Interviewer: The target is a Hedgehog/Intein (Hint) domain-containing protein from Micromonospora.

Target sequence: MARMLIVDSFTVPRVGVVITGRPELADIREGDALWLNQGELRHRVSVRAVHHLCARFIDSRVALAGVNTSLVLDGVPEGTELPGLWLSSE

Starting minibinder: GLVEAFKNVSISLKKGDLSVDLNPDGTLTFSYKGEENTVDLSEEERPYVDEDNLMVSVEAKNIDALFYIDKENKTIRVLFDDGTVVKLV

Computed backbone of the complex, before any changes:
Amino acid sequence: MARMLIVDSFTVPRVGVVITGRPELADIREGDALWLNQGELRHRVSVRAVHHLCARFIDSRVALAGVNTSLVLDGVPEGTELPGLWLSSE
Amino acid sequence: GLVEAFKNVSISLKKGDLSVDLNPDGTLTFSYKGEENTVDLSEEERPYVDEDNLMVSVEAKNIDALFYIDKENKTIRVLFDDGTVVKLV
């Protein structure tokens, strides 16, 4: 079970909605489907891409638990204020 | 690619202790907390480039950073390995 607090977000033209944070409990992978939790509402989103800070490491499609990373998300409802919300696998 | 999309592009922005210069020769220089780092973008592995956006991970001496550079709006966002995000305009 993975979760991630969204620290910041911004939209990059032609790339999509980018969020930053640090996965907890488990890794998050490109292609994962996640819940975006907004109060009592849950929206299904998916990870289109992982943007890693450190290219020297690793599978670039994996956001490692404990490591600050950016994700590109699909499915975020327009106008959602993302910072402070949680992503979760369950 | 980077050479063609960002050729002759110059962006210089500053906020607090962070300054970032994208130079027309394809180098990126940033100064953070008094340390200056220069990276040749032609030699970096890049997650994304198009005509308006450059995104590159930079491994400097004791700091890793992810840059999002928006050519049209002349803005830069930097995510540092401690989770700090800085927007320069």
């Amino acid at each position: 079970m993975a979760r991630m607090l969204i620290v910041d977000s911004f939209t990059v033209p032609r790339v999509g909605v980018v969020i930053t944070g640090r996965p907890e409990l488990a890794d998050i992978r490109e292609g994962d489907a996640l819940w975006l939790n907004q109060g009592e509402l849950r929206h299904r989103v998916s990870v289109r891409a992982v943007h890693h800070l450190c290219a020297r490491f690793i599978d670039s499609r994996v956001a490692l638990a404990g490591v600050n990373t950016s994700l590109v998300l699909d499915g975020v409802p327009e106008g959602t204020e993302l910072p402070g919300l949680w992503l979760s696998s369950e | 690619g980077l050479v063609e999309a960002f050729k002759n592009v110059s962006i210089s922005l500053k906020k607090g202790d962070l300054s970032v210069d994208l130079n027309p020769d394809g180098t990126l220089t940033f100064s953070y907390k008094g340390e200056e780092n220069t990276v040749d973008l032609s030699e970096e592995e890049r997650p994304y480039v198009d005509e308006d956006n450059l995104m590159v991970s930079v491994e400097a001496k004791n700091i890793d950073a992810l840059f999002y550079i928006d050519k049209e709006n002349k803005t830069i966002r930097v995510l540092f390995d401690d989770g700090t995000v800085v927007k320069l305009v």

Designer: However plausible they look, the structures and binding effects here are all predicted, not measured.

Interviewer: If we make E45K, M55L and L79F in the binder, do we lose affinity?

Designer: No, predicted affinity rises greatly, and this candidate becomes the parent. F79 keeps leucine's contacts with target T20, L53 and T69 and adds G21 and N68, so the ring may fill that surface better. L55 moves from target H51 to F10, and K45 newly reaches target A55 and I58. No mutation can be credited alone.

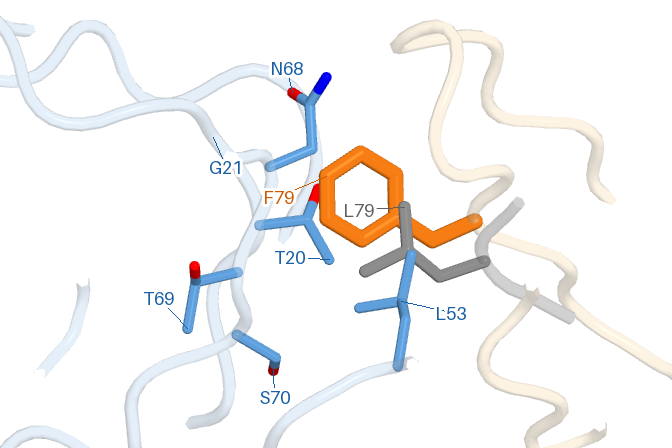
L79F is shown with the old side chain gray, the new one orange, and target T20, G21, L53, N68 and T69 blue. The close-ups each come from a single predicted structure, whose polar contacts are dashed; the discussion ignores those that don't recur across predictions.

Interviewer: Is complex formation favoured or disfavoured by D50W and L66N?

Designer: Strongly disfavoured in the prediction, so the parent stays. W50 settles against target V15, while binder Y48 loses target V12 and V15. N66 still meets target L53 and adds a hydrogen bond to H51's backbone, which may not repay the lost hydrophobic packing.

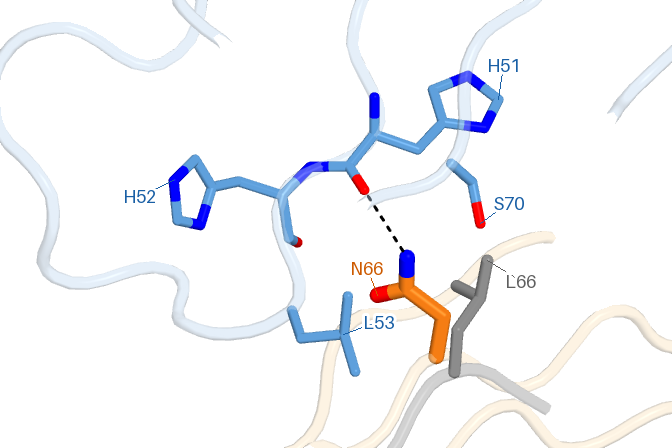
L66N is shown beside target H51, H52 and L53.

Interviewer: Does combining D64N, L66F and F79L help or hurt?

Designer: It hurts predicted binding badly. N64 loses target C54, F66 trades target L53 for H51, and L79 gives up target G21 and N68. Thinner packing around target L53 is a possible cause.

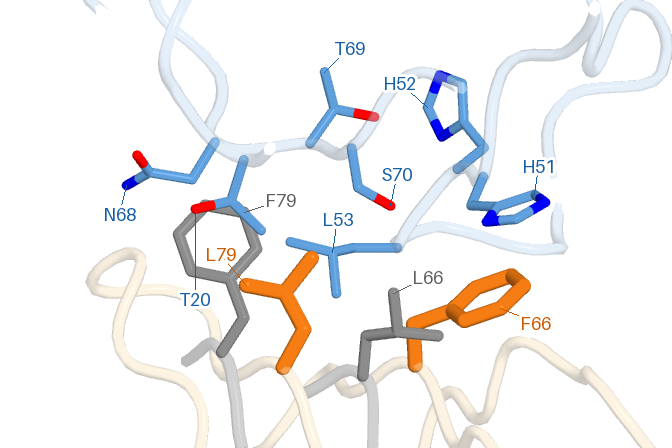
F79L and L66F appear with target T20, H51, L53 and N68.

Interviewer: If we make E59R, R77E and F80Q, do we lose affinity?

Designer: Yes, predicted affinity falls steeply. No reliable bound arrangement emerges, so the new contacts are unknown. Repulsion is plausible: binder R77 forms a salt bridge with target D8 in the parent, and binder E59 lies near target R56.

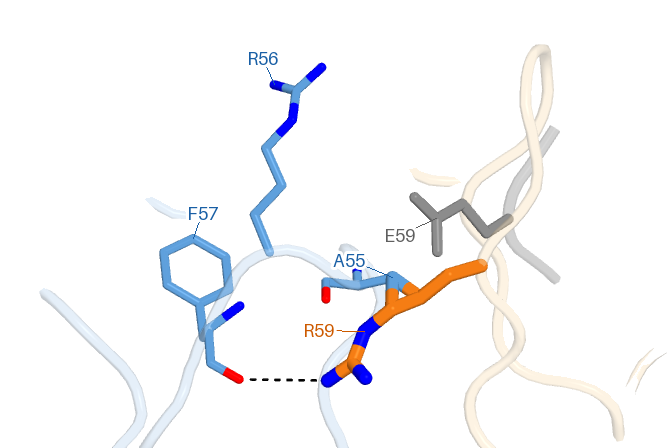
E59R is drawn with target A55, R56 and F57.

Interviewer: Do Y48F, N53I and D82A favour or disfavour the complex?

Designer: They heavily disfavour the modelled complex. I53 adds target V15 to its V12 contact, but F48 loses both, and A82 stays peripheral. The binder shifts, and its R77 loses the links to target D8 and S9.

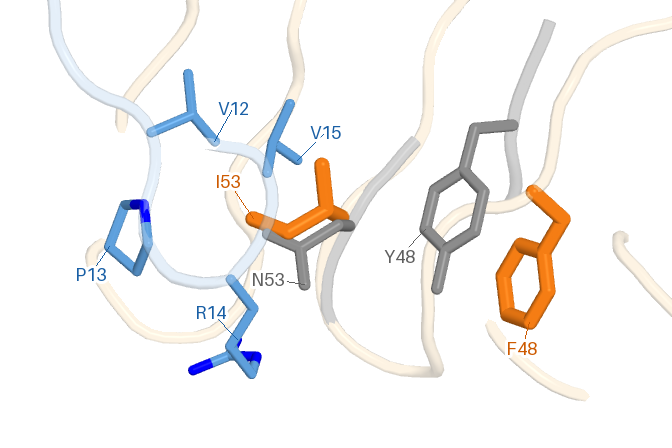
N53I and Y48F appear near target V12 and V15, with the old binder laid onto the new pose.

Interviewer: Does F6W with P47N help or hurt?

Designer: It helps predicted binding, and both mutations carry forward. The contacts don't explain why: binder loop position 6 has no lasting target contact either way, and position 47 rests on target H51 before and after.

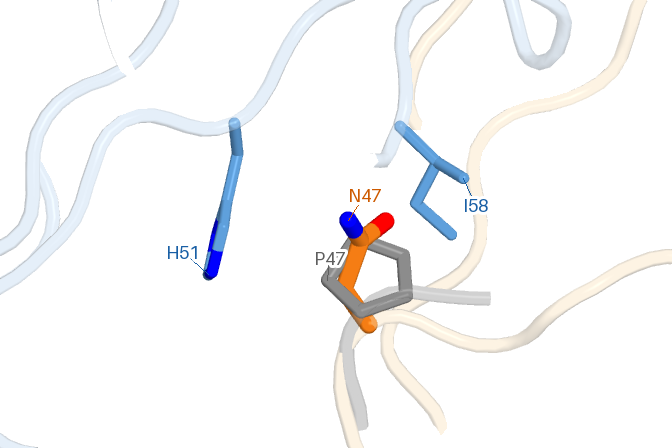
P47N is shown with target H51 and I58.

Interviewer: If we make K45M and Y68S, do we lose affinity?

Designer: No, predicted affinity is about the same, and the parent stays. M45 swaps target I58 and a salt bridge with D59 for packing against H52 and A55. S68 keeps target F10 but loses V12, which binder L55 picks up, perhaps in compensation.

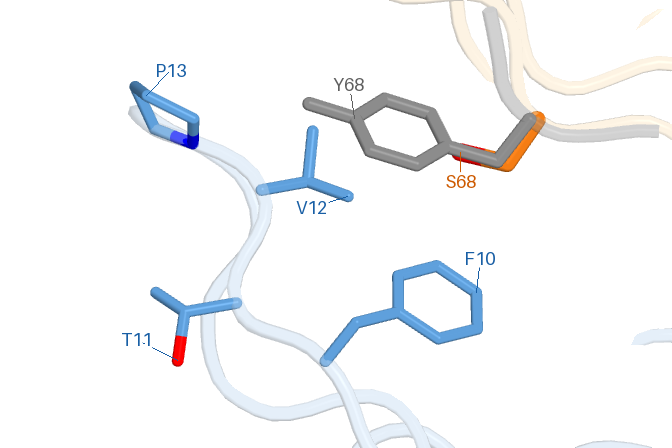
Y68S is drawn beside target F10 and V12.

Interviewer: Is complex formation favoured or disfavoured by N47T and G83E?

Designer: Strongly disfavoured, as computed. T47 still touches target H51. E83 gains a salt bridge with target R22 and packs against N68, which glycine only grazes, but binder F79 loses target T69 and binder V85 loses target V7. A side chain here may unsettle neighbouring packing.

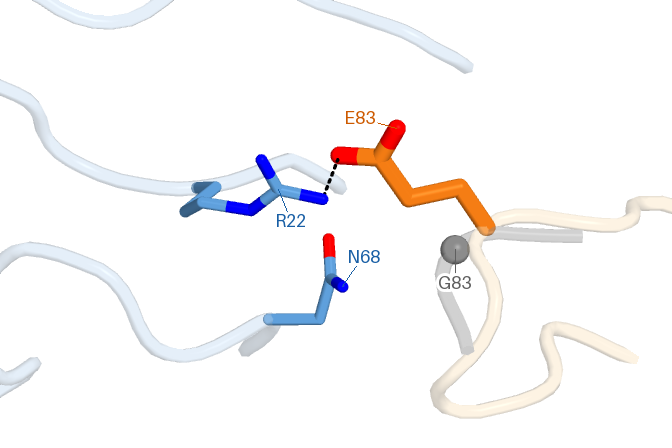
G83E appears with target R22 and N68.

Interviewer: Do N47T, Y68R and V85M help or hurt?

Designer: They hurt predicted binding greatly. R68 gives up target V12 and pairs with D8, M85 loses target D8, and T47 only brushes target H51. The binder shifts, taking its D64 off target L53 and C54, so the new salt bridge may come at packing's expense.

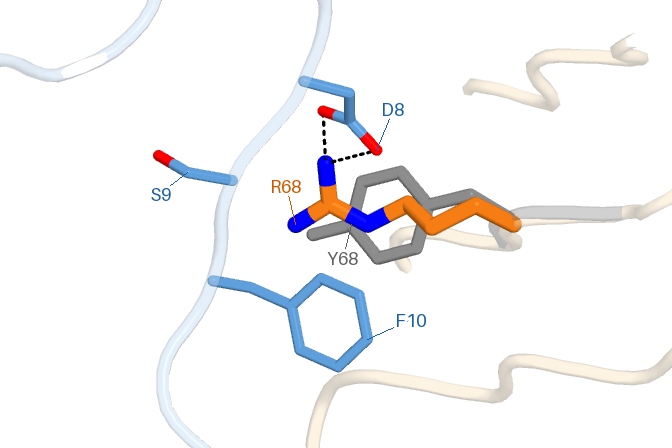
Y68R appears near target D8 and F10, with the old binder overlaid on the new pose.

Interviewer: If we make E59I, D64I and Y68I, do we lose affinity?

Designer: Yes, computed affinity drops sharply. I59 touches target C54 but cannot keep glutamate's salt bridge to R56. I64 loses target C54, and I68 loses target V12. Added hydrophobicity apparently cannot replace matching charge and shape.

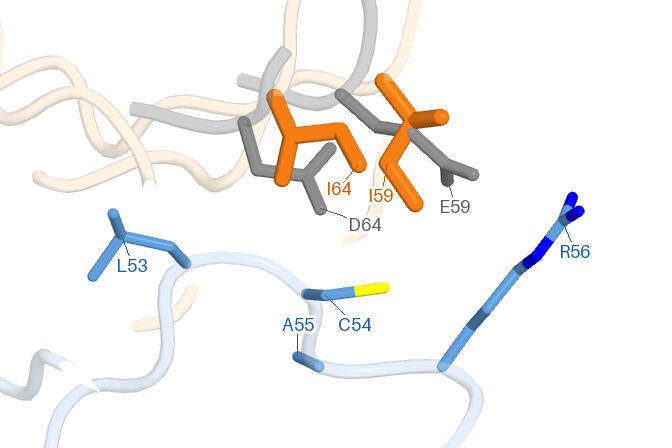
E59I and D64I are shown with target L53, C54 and R56.

Interviewer: Is the complex favoured or disfavoured by Y48L, R77Y and F79L?

Designer: Heavily disfavoured in the prediction. L48 lets go of target V12 and V15, and L79 retains only target T20 and L53. Y77 lies against target F10 and V12 but lacks arginine's salt bridge to D8 and hydrogen bond to S9's backbone.

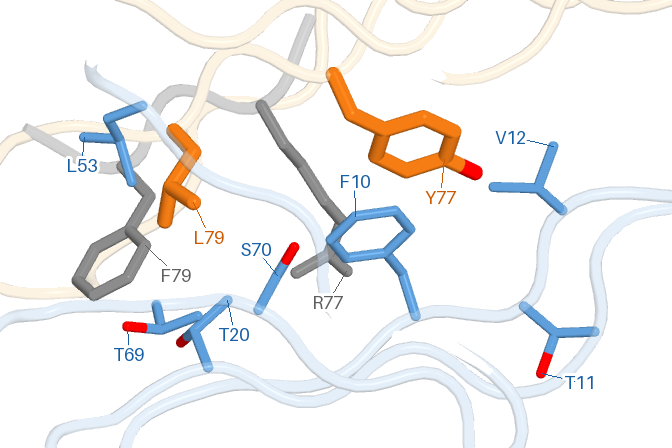
F79L and R77Y appear with target F10, V12, T20 and L53.

Interviewer: Does D64N with V85A help or hurt?

Designer: It helps modelled binding, making this candidate the parent. N64 keeps target L53 and C54, so that packing seems not to need a charge. The smaller A85 keeps target D8 and releases V7, which binder F79 now reaches. Either mutation could be responsible.

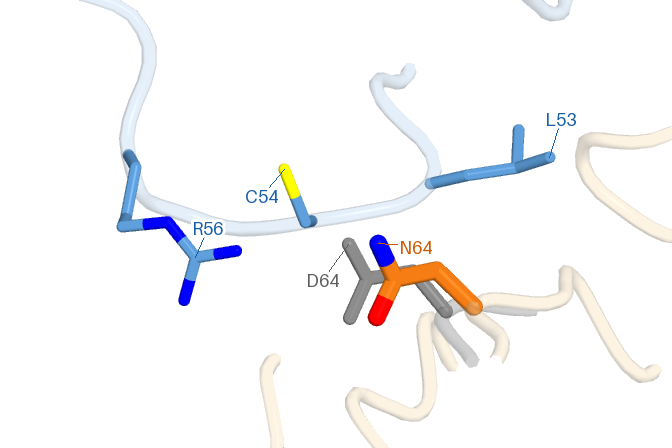
D64N is drawn beside target L53, C54 and R56.

Interviewer: If we make L18V and F79L, do we lose affinity?

Designer: Yes, predicted affinity falls. Binder position 18 has no stable target contact either way, while L79 loses target V7, G21 and N68. Removing the broad ring is the likelier cause.

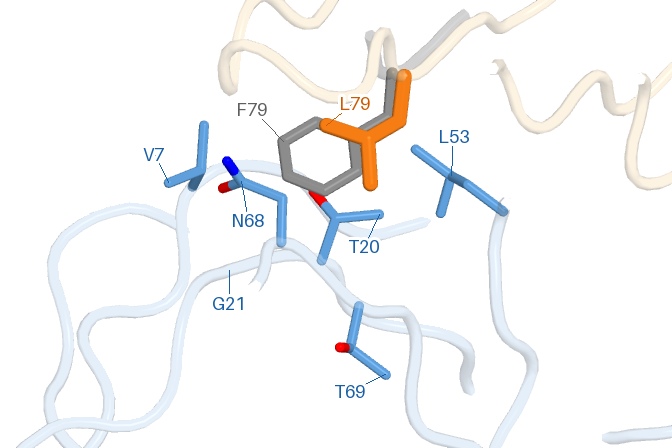
F79L is shown with target V7, T20, G21, L53 and N68.

Interviewer: Is complex formation favoured or disfavoured by Y48F and F79L?

Designer: Disfavoured, as modelled. F48 holds target V12 and V15 without tyrosine's hydroxyl, whereas L79 again loses target V7, G21 and N68. That also points towards the ring at binder position 79.

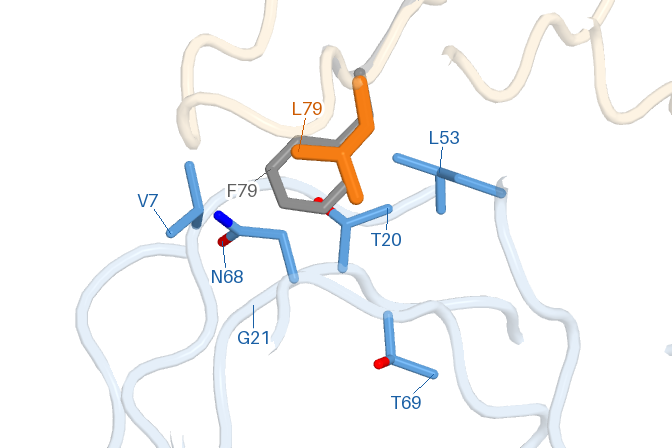
F79L appears among target V7, G21, L53 and N68.

Interviewer: Do N64R, R77V and D81I help or hurt?

Designer: They severely hurt predicted binding. R64 leaves target L53 and brings positive charge near R56, probably repelling it. V77 keeps target F10 but loses D8 and S9, and the binder shifts. I81 preserves the backbone hydrogen bond to target N68 and adds C54.

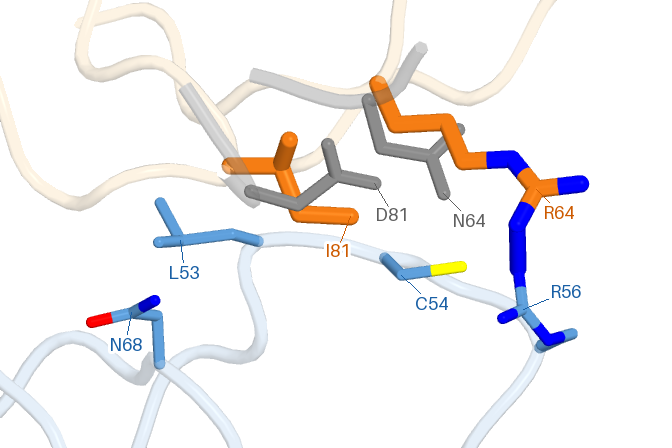
N64R and D81I are drawn with target C54, R56 and N68.

Interviewer: If we make Y48I and D82G, do we lose affinity?

Designer: Yes, expected affinity declines. I48 keeps target V15 but exchanges V12 for H51, which binder N47 loses. Binder position 82 still only skims target N68. Isoleucine may fit less well than a ring, or glycine may loosen its loop.

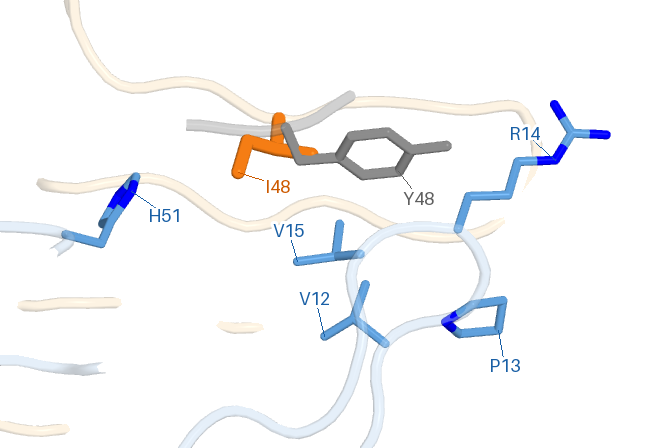
Y48I is shown beside target V12, V15 and H51.

Interviewer: Do R77K and D81P favour or disfavour the complex?

Designer: They strongly disfavour the predicted complex. K77 keeps target D8 and F10 but loses the hydrogen bond to S9. P81 retains the backbone bond to target N68 and adds L53, which binder S57 loses. Arginine's branched tip may matter beyond its charge, or proline may strain the loop.

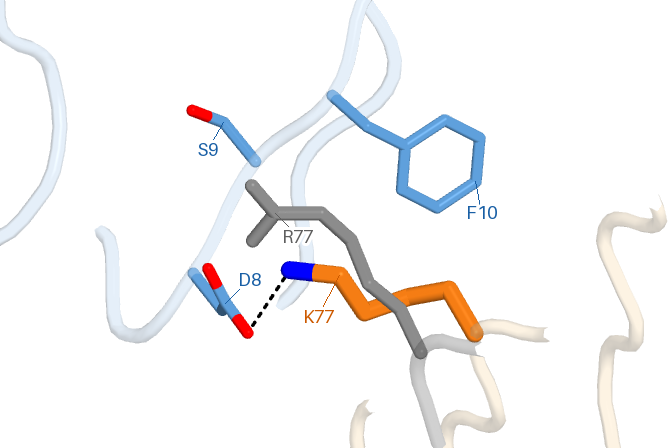
R77K appears with target D8, S9 and F10.

Interviewer: Do I11V, N53S and L55V help or hurt?

Designer: They hurt computed binding. S53 scarcely reaches target V12, and V55 loses target F10, suggesting that these side chains are too short. Binder position 11 has no regular target contact in either form.

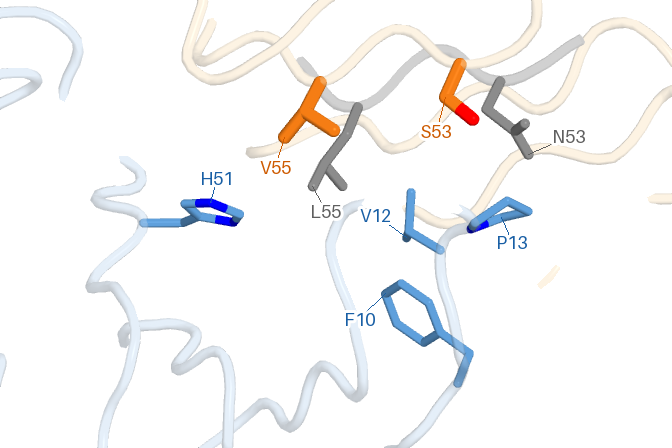
N53S and L55V are shown with target F10, V12, P13 and H51.

Interviewer: Which candidate is best overall?

Designer: The one carrying F6W, E45K, P47N, M55L, D64N, L79F and V85A. It is predicted to bind far better than the start, with a confidently modelled interface.

Its sequence: GLVEAWKNVSISLKKGDLSVDLNPDGTLTFSYKGEENTVDLSEEKRNYVDEDNLLVSVEAKNINALFYIDKENKTIRVFFDDGTAVKLV

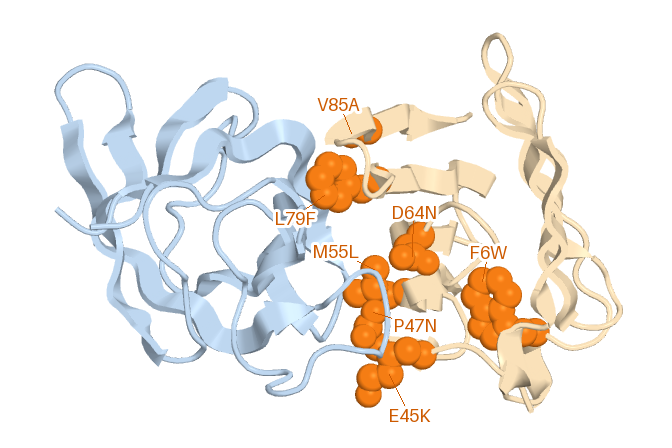
The final complex has the target pale blue, the binder pale orange, and side chains that differ from the start as orange spheres.

Interviewer: What does this target want from a binder?

Designer: The predictions favour strands that combine broad packing with well-placed polar groups, though grouped mutations leave each position's role an inference. They favour phenylalanine at binder position 79, against target V7, T20, G21, L53 and N68, and arginine at binder position 77, engaging target D8, S9 and F10.

They also favour a ring at binder position 48 for target V12 and V15, and enough reach at binder N53 and L55 for target V12 and F10. Binder L66 and a neutral N64 cover target L53, while binder E59 supplies an acid for target R56. Hydrogen bonds join binder S57 to target H52's backbone and binder D81's backbone to target N68. Small side chains appear tolerable at binder positions 68 and 85.

They argue against shrinking binder F79, replacing binder R77, placing positive charge near target R56, or gaining a salt bridge at the cost of existing packing.